Biochemist: The target is a rhodanese-like domain-containing protein from Gammaproteobacteria: MQEKTPLEIKEMMASNPILKIVDVREQWEFDKCHIANSKHIPMGKIPDSIDYFEGSSEYVIVCHHGIRSRTVALYLEQNGVNNLYNLTGGLEKWSDDVDPDMEKYR

The starting antibody Fv, numbered sequentially along its heavy (HC) and light (LC) chains, is: VH: QVQLQQPGTELVNPGASLKMSCKTSGYTFTYYSMHWVKQTPGQGLEWIGAIEPLEGETSYSQKFKGKATLTTDTSSSTAYMQLSSLTSEDSAVYYCARGLFYILDYWGQGTSVTVSS VL: QIVLTQSPSSLAVSVGEKVTLSCKSSQSLLYSEYRNQYRAWYQQKSGRSPKLLLHWISRRFSGVPDRFTGSGSGTDFTLTISSVKAEDLAVYYCQQSNFELMTFGGGTKLEIK

The predicted pose of the binder on its target:
Amino acid sequence: MQEKTPLEIKEMMASNPILKIVDVREQWEFDKCHIANSKHIPMGKIPDSIDYFEGSSEYVIVCHHGIRSRTVALYLEQNGVNNLYNLTGGLEKWSDDVDPDMEKYR
Amino acid sequence: QVQLQQPGTELVNPGASLKMSCKTSGYTFTYYSMHWVKQTPGQGLEWIGAIEPLEGETSYSQKFKGKATLTTDTSSSTAYMQLSSLTSEDSAVYYCARGLFYILDYWGQGTSVTVSS
Amino acid sequence: QIVLTQSPSSLAVSVGEKVTLSCKSSQSLLYSEYRNQYRAWYQQKSGRSPKLLLHWISRRFSGVPDRFTGSGSGTDFTLTISSVKAEDLAVYYCQQSNFELMTFGGGTKLEIK
Repeated sequence: MQEKTPLEIKEMMASNPILKIVDVREQWEFDKCHIANSKHIPMGKIPDSIDYFEGSSEYVIVCHHGIRSRTVALYLEQNGVNNLYNLTGGLEKWSDDVDPDMEKYR
Repeated sequence: QVQLQQPGTELVNPGASLKMSCKTSGYTFTYYSMHWVKQTPGQGLEWIGAIEPLEGETSYSQKFKGKATLTTDTSSSTAYMQLSSLTSEDSAVYYCARGLFYILDYWGQGTSVTVSS
Repeated sequence: QIVLTQSPSSLAVSVGEKVTLSCKSSQSLLYSEYRNQYRAWYQQKSGRSPKLLLHWISRRFSGVPDRFTGSGSGTDFTLTISSVKAEDLAVYYCQQSNFELMTFGGGTKLEIK
């Protein structure tokens, strides 16, 4: 599992057609804002969703600050999932560095 | 190789305090929570509490609030538990265990604490 | 405070027998059914630290043999050993988490006749 900054992820999205974004925040957080085309799997449902990650894709796990998503990525790796990235600083840092129009919340 | 290393035995006087260590290696210390578990013969496992090393956030079982204090030293990848005002009821084996996603995947070998009368 | 009650407290069986160990929580989590899935089982052999067997009710941890299976819903969950081996002599503990606190059951001692 690798940590990647928002700018690094933006660059990877442009160059990697098999990169998928997985948002592990709660539904109300996802409804407020999210990266376009993100798959939403709340953190609490991740143990039931391991088969989603069994493809040949690469996955960026995101949350609000990058802490919940790191825990998820480490859990998935422990359960045999490879090719995982964590969005360092989460969507908060993403809104600062990549998408200033994204709605912020507390 | 994930390792959680604890001292084997501590002999202490009633009324004293004891600070025991859990030295970790083989993983990034700040990425996982650290939990502490008490085991007495006949009473099984009792969860004491947990600490998140990155921000220092702690949680405690109600029974152990005021008895146990959890801390970490991230520079040495070591978790600590202090037990205060020791009595014979505190004689037990104490485990540290690494937490990930609400499970305890790796455990130390335990510290056997004996509070002498 | 959630209390886990394990039954039986002990049992003795022959090699090859099927056993089912029970764990019951004092209450169900109210927010969603998936929060009740954060239930685990640990095996502790004499003189050793506990080892994780199952988590998420029924998911086996790495290296755990297929003879260990879990099931449950709501307040009740079980550990089944389909064909007991001599090496399964241990105490088995159930555990739950409500995301802030953990509790363990009192343990079930499995003996081999």

Structural biologist: Every structure and effect on binding here is computed, with nothing measured at the bench.

Biochemist: Is binding impaired by HC p.Phe101Leu, HC p.Asp105Gln and LC p.Tyr38Phe?

Structural biologist: No, it's predicted to be roughly preserved, and the starting design remains the reference. In CDR-H3, Leu101 keeps most of the ring's hydrophobic contacts, including target Met43 and Tyr75, but misses Val72. HC Gln105 still hydrogen-bonds to target Gln78. LC Phe38, lacking a hydroxyl, trades its hydrogen bond to target Gly44 for packing.

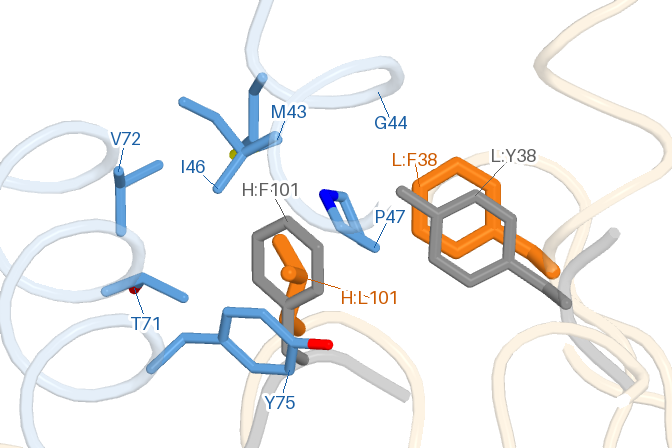
HC p.Phe101Leu and LC p.Tyr38Phe near target Met43, Gly44 and Tyr75, with old side chains gray, new ones orange and target residues blue. Here and below, any dashes link polar atoms that lie close in one sampled model; the text counts only contacts that most of the models share.

Biochemist: Evaluate HC p.Tyr31Arg, HC p.Leu100Phe and LC p.Phe99Tyr: better binder, worse binder, or equivalent?

Structural biologist: A better predicted binder, and our new reference. In CDR-H1, Arg31 keeps tyrosine's contact with target Leu74 and adds a salt bridge to Glu77. HC Phe100 lies along that helix, exchanging target Thr71 for Gln78, while LC position 99 now reaches target Arg68. The pose also shifts, so the credit can't be divided.

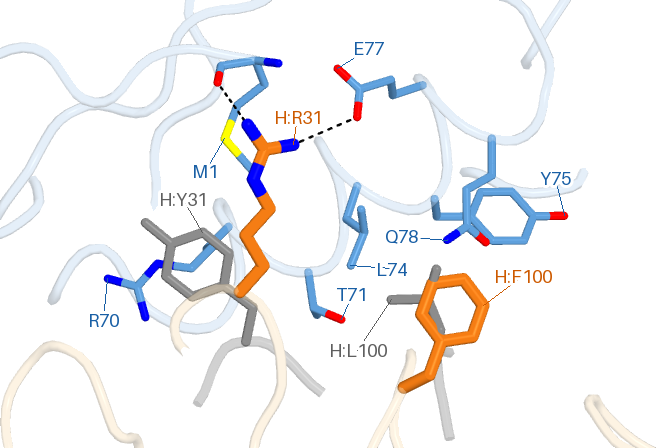
HC p.Leu100Phe and p.Tyr31Arg beside target Leu74, Tyr75, Glu77 and Gln78.

Biochemist: With HC p.Phe101Gly, LC p.Glu33Arg and LC p.Tyr99Leu, would it lose grip on the target?

Structural biologist: Yes, its predicted grip would loosen greatly. HC Gly101 keeps a backbone hydrogen bond to target Thr71 but loses all the ring's packing, probably leaving a hydrophobic hollow unfilled. LC Arg33 gains target Trp28 and LC Leu99 adds Glu26, but the pose shifts and HC Glu55 loses its salt bridge to target Arg70.

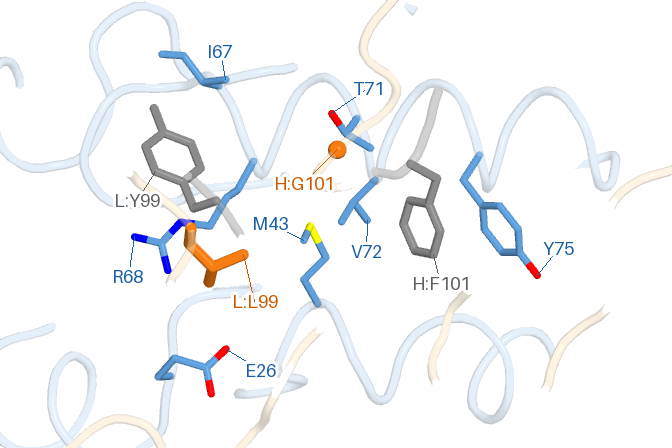
HC p.Phe101Gly and LC p.Tyr99Leu near target Met43, Arg68, Thr71 and Tyr75.

Biochemist: Do HC p.Leu54Phe and p.Tyr102Leu impair binding?

Structural biologist: Not at all; it's predicted to be enhanced, and both carry forward. Phe54, in CDR-H2, still rests against target Glu3 and Arg70, and Leu102 against target Met43. Neighboring HC Phe101 additionally reaches target Ile46, suggesting a snugger fit, though the contacts explain little.

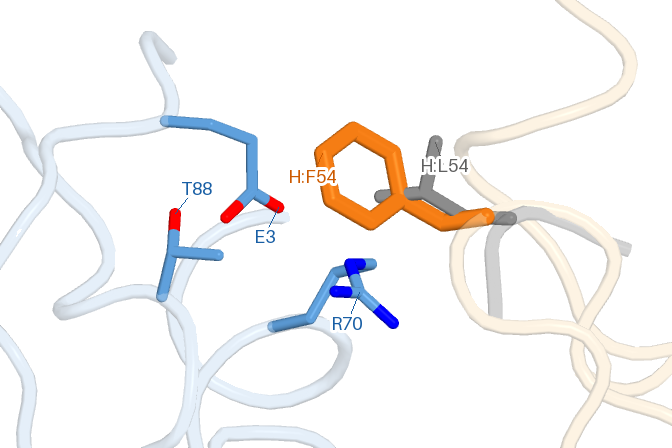
HC p.Leu54Phe beside target Glu3, Arg70 and Thr88.

Biochemist: How do HC p.Arg31Pro, HC p.Glu52Gln and LC p.Tyr34Leu compare: better, worse or equivalent?

Structural biologist: Far worse in the prediction, with no reliable docking. The HC substitutions remove the charges paired with target Glu77 and Arg70, and proline constrains the backbone. LC position 34 loses the ring covering target Pro42, Gly44 and Lys45. Any of these could matter.

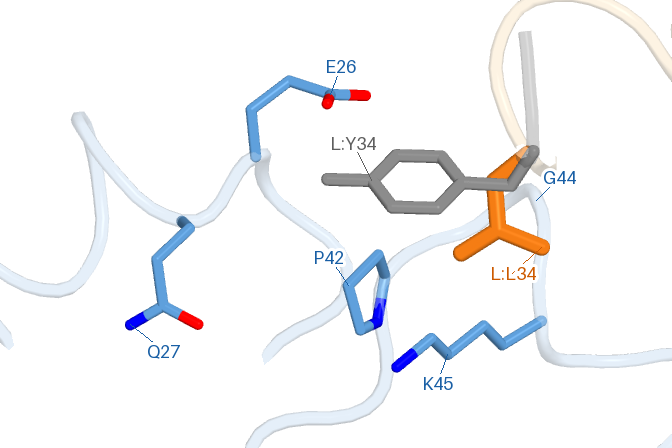
LC p.Tyr34Leu, laid onto the earlier pose, near target Pro42, Gly44 and Lys45.

Biochemist: Would a variant with HC p.Tyr32Arg, p.Phe54Ala and p.Phe100Tyr lose its grip?

Structural biologist: Yes, the model expects a much looser grip and finds no convincing arrangement. HC Tyr32 and Phe100 both meet target Leu74 and Gln78 in the reference, so extra charge and polarity may suit that partly greasy surface poorly. Alanine also removes the ring against target Arg70.

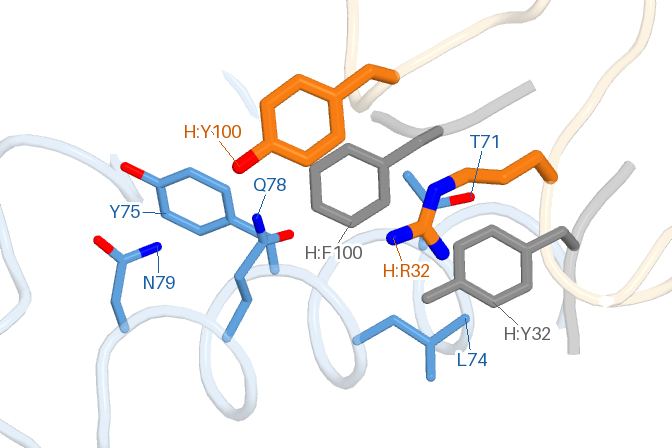
HC p.Phe100Tyr and p.Tyr32Arg near target Leu74, Tyr75 and Gln78.

Biochemist: Is binding impaired by HC p.Arg31Tyr, p.Tyr32Pro and p.Phe101Tyr?

Structural biologist: Yes, severely, by prediction. HC Tyr101 keeps its packing and hydrogen-bonds to the backbone of target Met43, but loses the backbone bond to Thr71. Tyr31 gives up the salt bridge to target Glu77, Pro32 the hydrogen bond to target Gln78, and HC Glu55 parts from target Arg70. Packing apparently can't offset those polar losses.

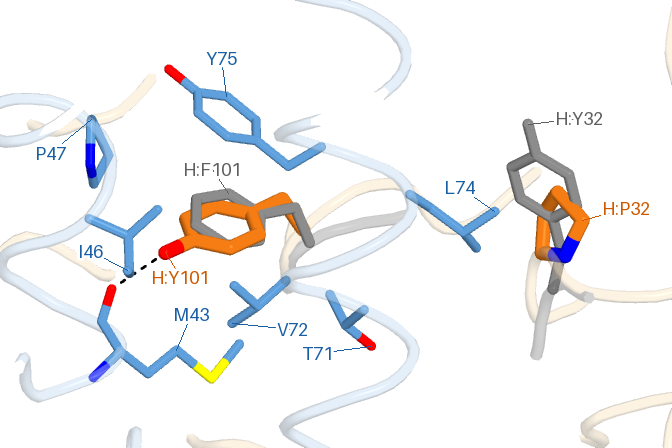
HC p.Phe101Tyr and p.Tyr32Pro beside target Met43, Thr71 and Leu74.

Biochemist: Evaluate HC p.Glu52Pro, HC p.Phe101Glu and LC p.Arg59His against the reference.

Structural biologist: A far worse predicted binder, with no trustworthy placement. HC Glu101 would put a charge among target Met43, Ile46, Pro47 and Val72, where shedding its water is probably costly. The other substitutions remove the salt-bridge partners of target Arg70 and Asp48.

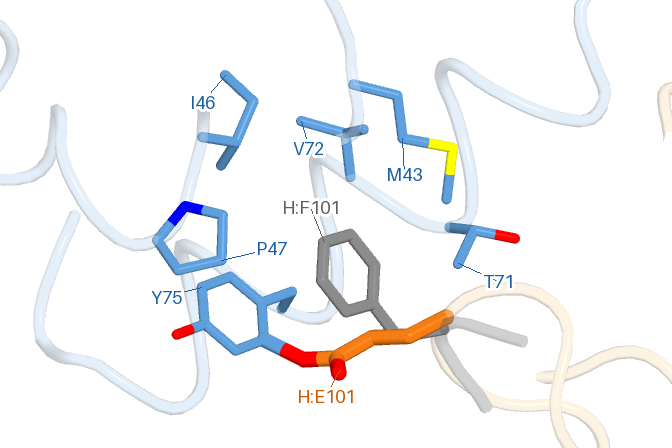
HC p.Phe101Glu near target Met43, Ile46, Pro47 and Val72.

Biochemist: If the HC p.Phe100Glu, LC p.Tyr38His variant were made, would it lose grip?

Structural biologist: Yes, its computed grip would loosen sharply, leaving the pose uncertain. Glutamate seems a poor replacement for a ring lying on target Leu74 and Tyr75. The shorter LC His38 may also miss tyrosine's packing and hydrogen bond at target Gly44.

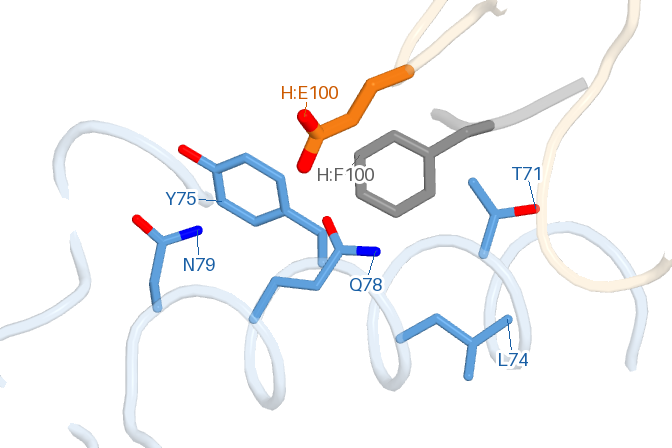
HC p.Phe100Glu near target Leu74, Tyr75 and Gln78.

Biochemist: Does binding suffer with HC p.Glu52Gln, p.Phe100Arg and p.Phe101Val?

Structural biologist: Yes, it's predicted to suffer badly, and no dependable complex emerges. Both CDR-H3 rings vanish: arginine brings charge toward target Leu74, and valine is probably too short to span target Met43 to Tyr75. HC Gln52 also cannot form the salt bridge with target Arg70.

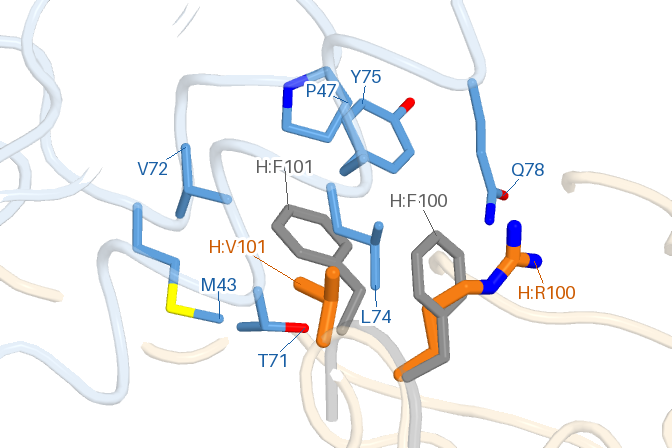
HC p.Phe101Val and p.Phe100Arg, laid onto the earlier pose, near target Met43, Leu74 and Tyr75.

Biochemist: Are HC p.Phe54Leu, HC p.Gly56Arg and LC p.Asn98Asp better, worse or equivalent?

Structural biologist: About equivalent in the model, so the reference stands. HC Leu54 keeps target Arg70 but loses Glu3, and neither of the other positions makes lasting contact before or after. Small gains and losses elsewhere appear to cancel. Leucine's showing here cautions against crediting HC Phe54 alone for the fourth round.

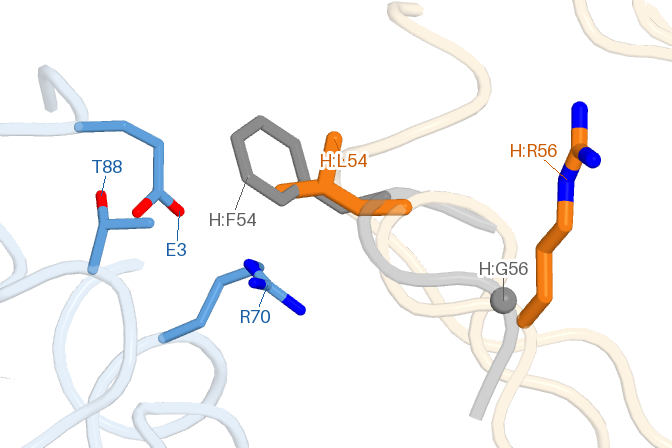
HC p.Phe54Leu and p.Gly56Arg near target Glu3 and Arg70.

Biochemist: Would HC p.Arg31Glu with p.Phe54Pro loosen the grip?

Structural biologist: Yes, drastically, according to the prediction, which settles on no clear binding mode. HC Glu31 would face target Glu77, plausibly turning attraction into repulsion. Proline removes the ring against target Glu3 and Arg70 and may distort CDR-H2.

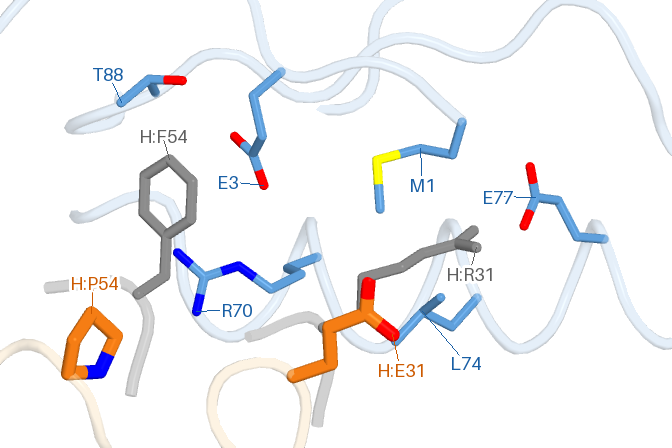
HC p.Arg31Glu and p.Phe54Pro near target Glu3, Arg70 and Glu77.

Biochemist: Is binding impaired by HC p.Glu52Asp, p.Phe54Leu and p.Glu55Leu?

Structural biologist: Yes, predicted binding is heavily impaired. Asp52 and Leu54 keep their predecessors' contacts, including the salt bridge from position 52 to target Arg70. Leu55 loses its own bridge to that arginine and only grazes the surface. That makes it the likeliest cause, though it isn't tested alone.

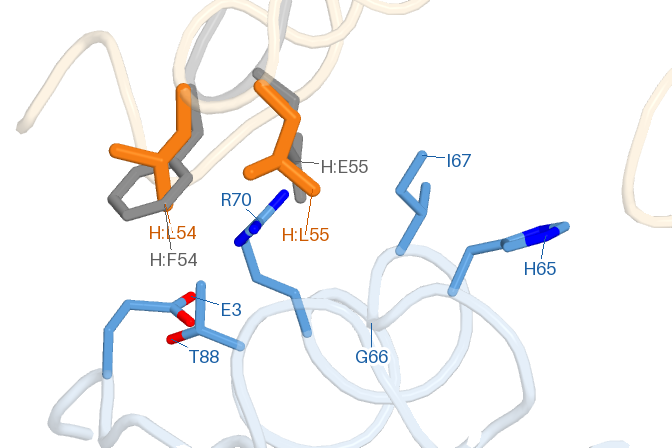
HC p.Glu55Leu and p.Phe54Leu near target Glu3, Ile67 and Arg70.

Biochemist: Evaluate HC p.Glu52Trp, HC p.Glu57Lys and LC p.Arg35Ala: better, worse or equivalent?

Structural biologist: Better, by prediction, and this becomes the reference. HC Trp52 gives up the salt bridge to target Arg70 but stays on Ile67, where a broad hydrophobic ring plausibly fits well. HC Glu55 now touches that isoleucine too, while HC Lys57 pulls back from it. LC Ala35 loses only a glancing contact with target Glu26. The charge at HC position 52 thus seems dispensable, though no substitution is isolated.

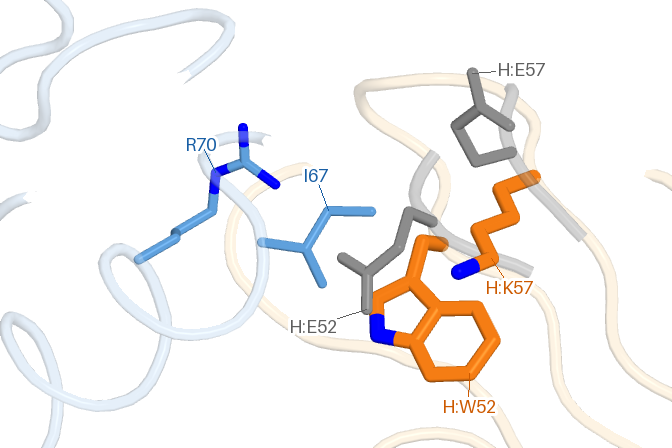
HC p.Glu52Trp and p.Glu57Lys beside target Ile67 and Arg70.

Biochemist: With HC p.Thr30Asp, p.Phe54Leu and p.Phe100His, would it lose grip?

Structural biologist: Yes, its predicted grip would loosen. HC His100 keeps the same neighbors and adds a hydrogen bond to target Gln78, but its smaller, polar ring may cover Leu74 and Tyr75 less well. Leu54 loses target Thr88, and Asp30, like threonine, only brushes target Arg70.

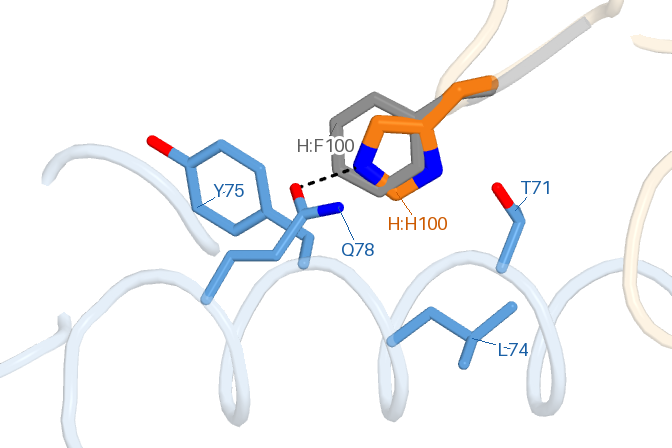
HC p.Phe100His beside target Leu74, Tyr75 and Gln78.

Biochemist: Do HC p.Arg31Ser, HC p.Trp52Asp and LC p.Tyr34Ser impair binding?

Structural biologist: Yes, the predicted loss is large, with no credible docked structure. Small polar residues replace the arginine paired with target Glu77, the tryptophan on target Ile67 and the tyrosine over target Pro42, Gly44 and Lys45. Weakening separate footholds together is probably too much.

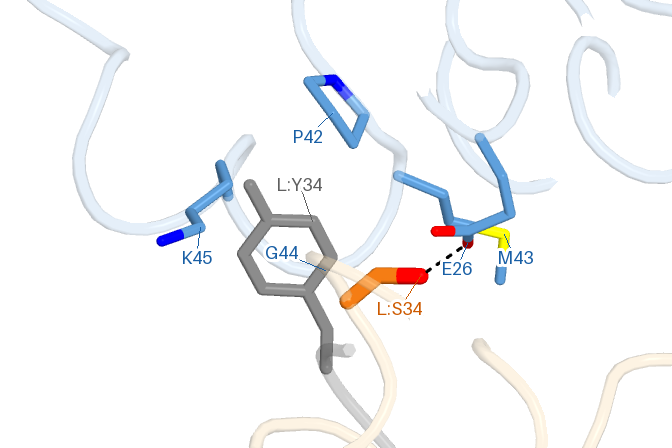
LC p.Tyr34Ser near target Pro42, Gly44 and Lys45.

Biochemist: Evaluate HC p.Phe54Ile, LC p.Arg59Lys and LC p.Tyr99Arg against the reference.

Structural biologist: A far worse binder in the model. LC Lys59 keeps its charge yet loses the salt bridge to target Asp48 and the hydrogen bond to Pro47's backbone, suggesting that arginine's reach and shape matter. LC Arg99 abandons target Glu26, Met43 and Arg68, perhaps repelled by the last. HC Ile54 loses target Thr88.

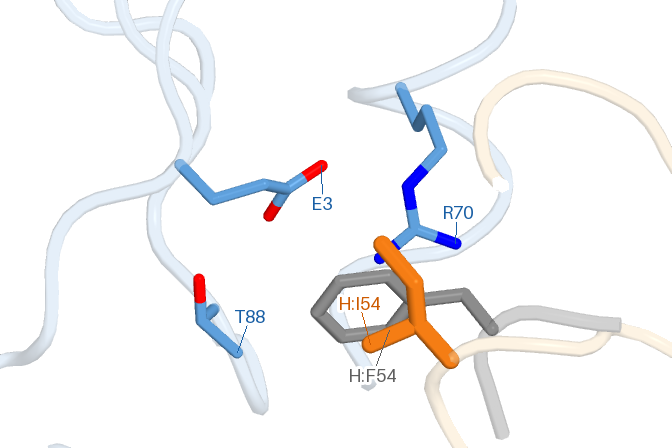
HC p.Phe54Ile beside target Glu3, Arg70 and Thr88.

Biochemist: Which design comes out best overall?

Structural biologist: The one from round fourteen, which also carries the substitutions from rounds two and four. It's predicted to bind far better than the start, with a confidently modelled interface: VH: QVQLQQPGTELVNPGASLKMSCKTSGYTFTRYSMHWVKQTPGQGLEWIGAIWPFEGKTSYSQKFKGKATLTTDTSSSTAYMQLSSLTSEDSAVYYCARGFFLILDYWGQGTSVTVSS VL: QIVLTQSPSSLAVSVGEKVTLSCKSSQSLLYSEYANQYRAWYQQKSGRSPKLLLHWISRRFSGVPDRFTGSGSGTDFTLTISSVKAEDLAVYYCQQSNYELMTFGGGTKLEIK

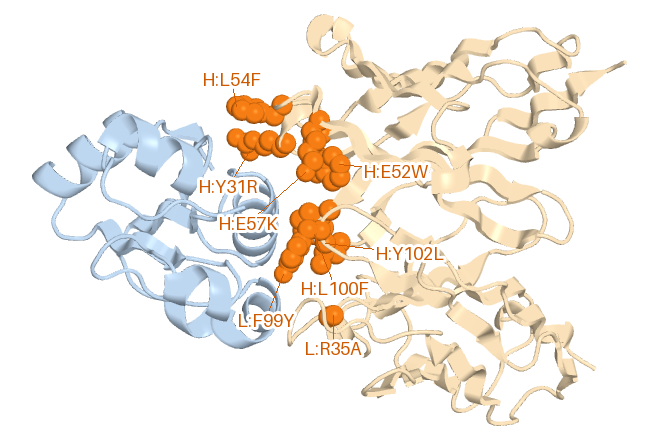
The whole final complex, with the target pale blue, the binder pale orange and side chains that differ from the start as orange spheres.

Biochemist: What does this target want from a binder?

Structural biologist: The predictions favor a hydrophobic center against its helices. HC Phe101 fills the patch formed by target Met43, Ile46, Pro47, Thr71, Val72 and Tyr75, with leucine apparently tolerated. HC Phe100 covers target Leu74 and Tyr75, and HC Leu102 rests on Met43.

Around that center they favor matched charges: HC Arg31 for target Glu77, HC Glu55 for target Arg70, and LC Arg59 for target Asp48. Aromatics complete the rim, with HC Trp52 on target Ile67, HC Tyr32 on Leu74, and HC Phe54, or possibly leucine, against Arg70. LC Tyr34, Tyr38 and Trp56 surround target Gly44, and LC Tyr99 reaches target Glu26 and Arg68.

They disfavor charged or polar replacements at HC positions 100 and 101, very small residues at 101, prolines at the contacting CDR-H1 and CDR-H2 positions, and losing those matched charges. Because the substitutions come in groups, each preference remains an inference.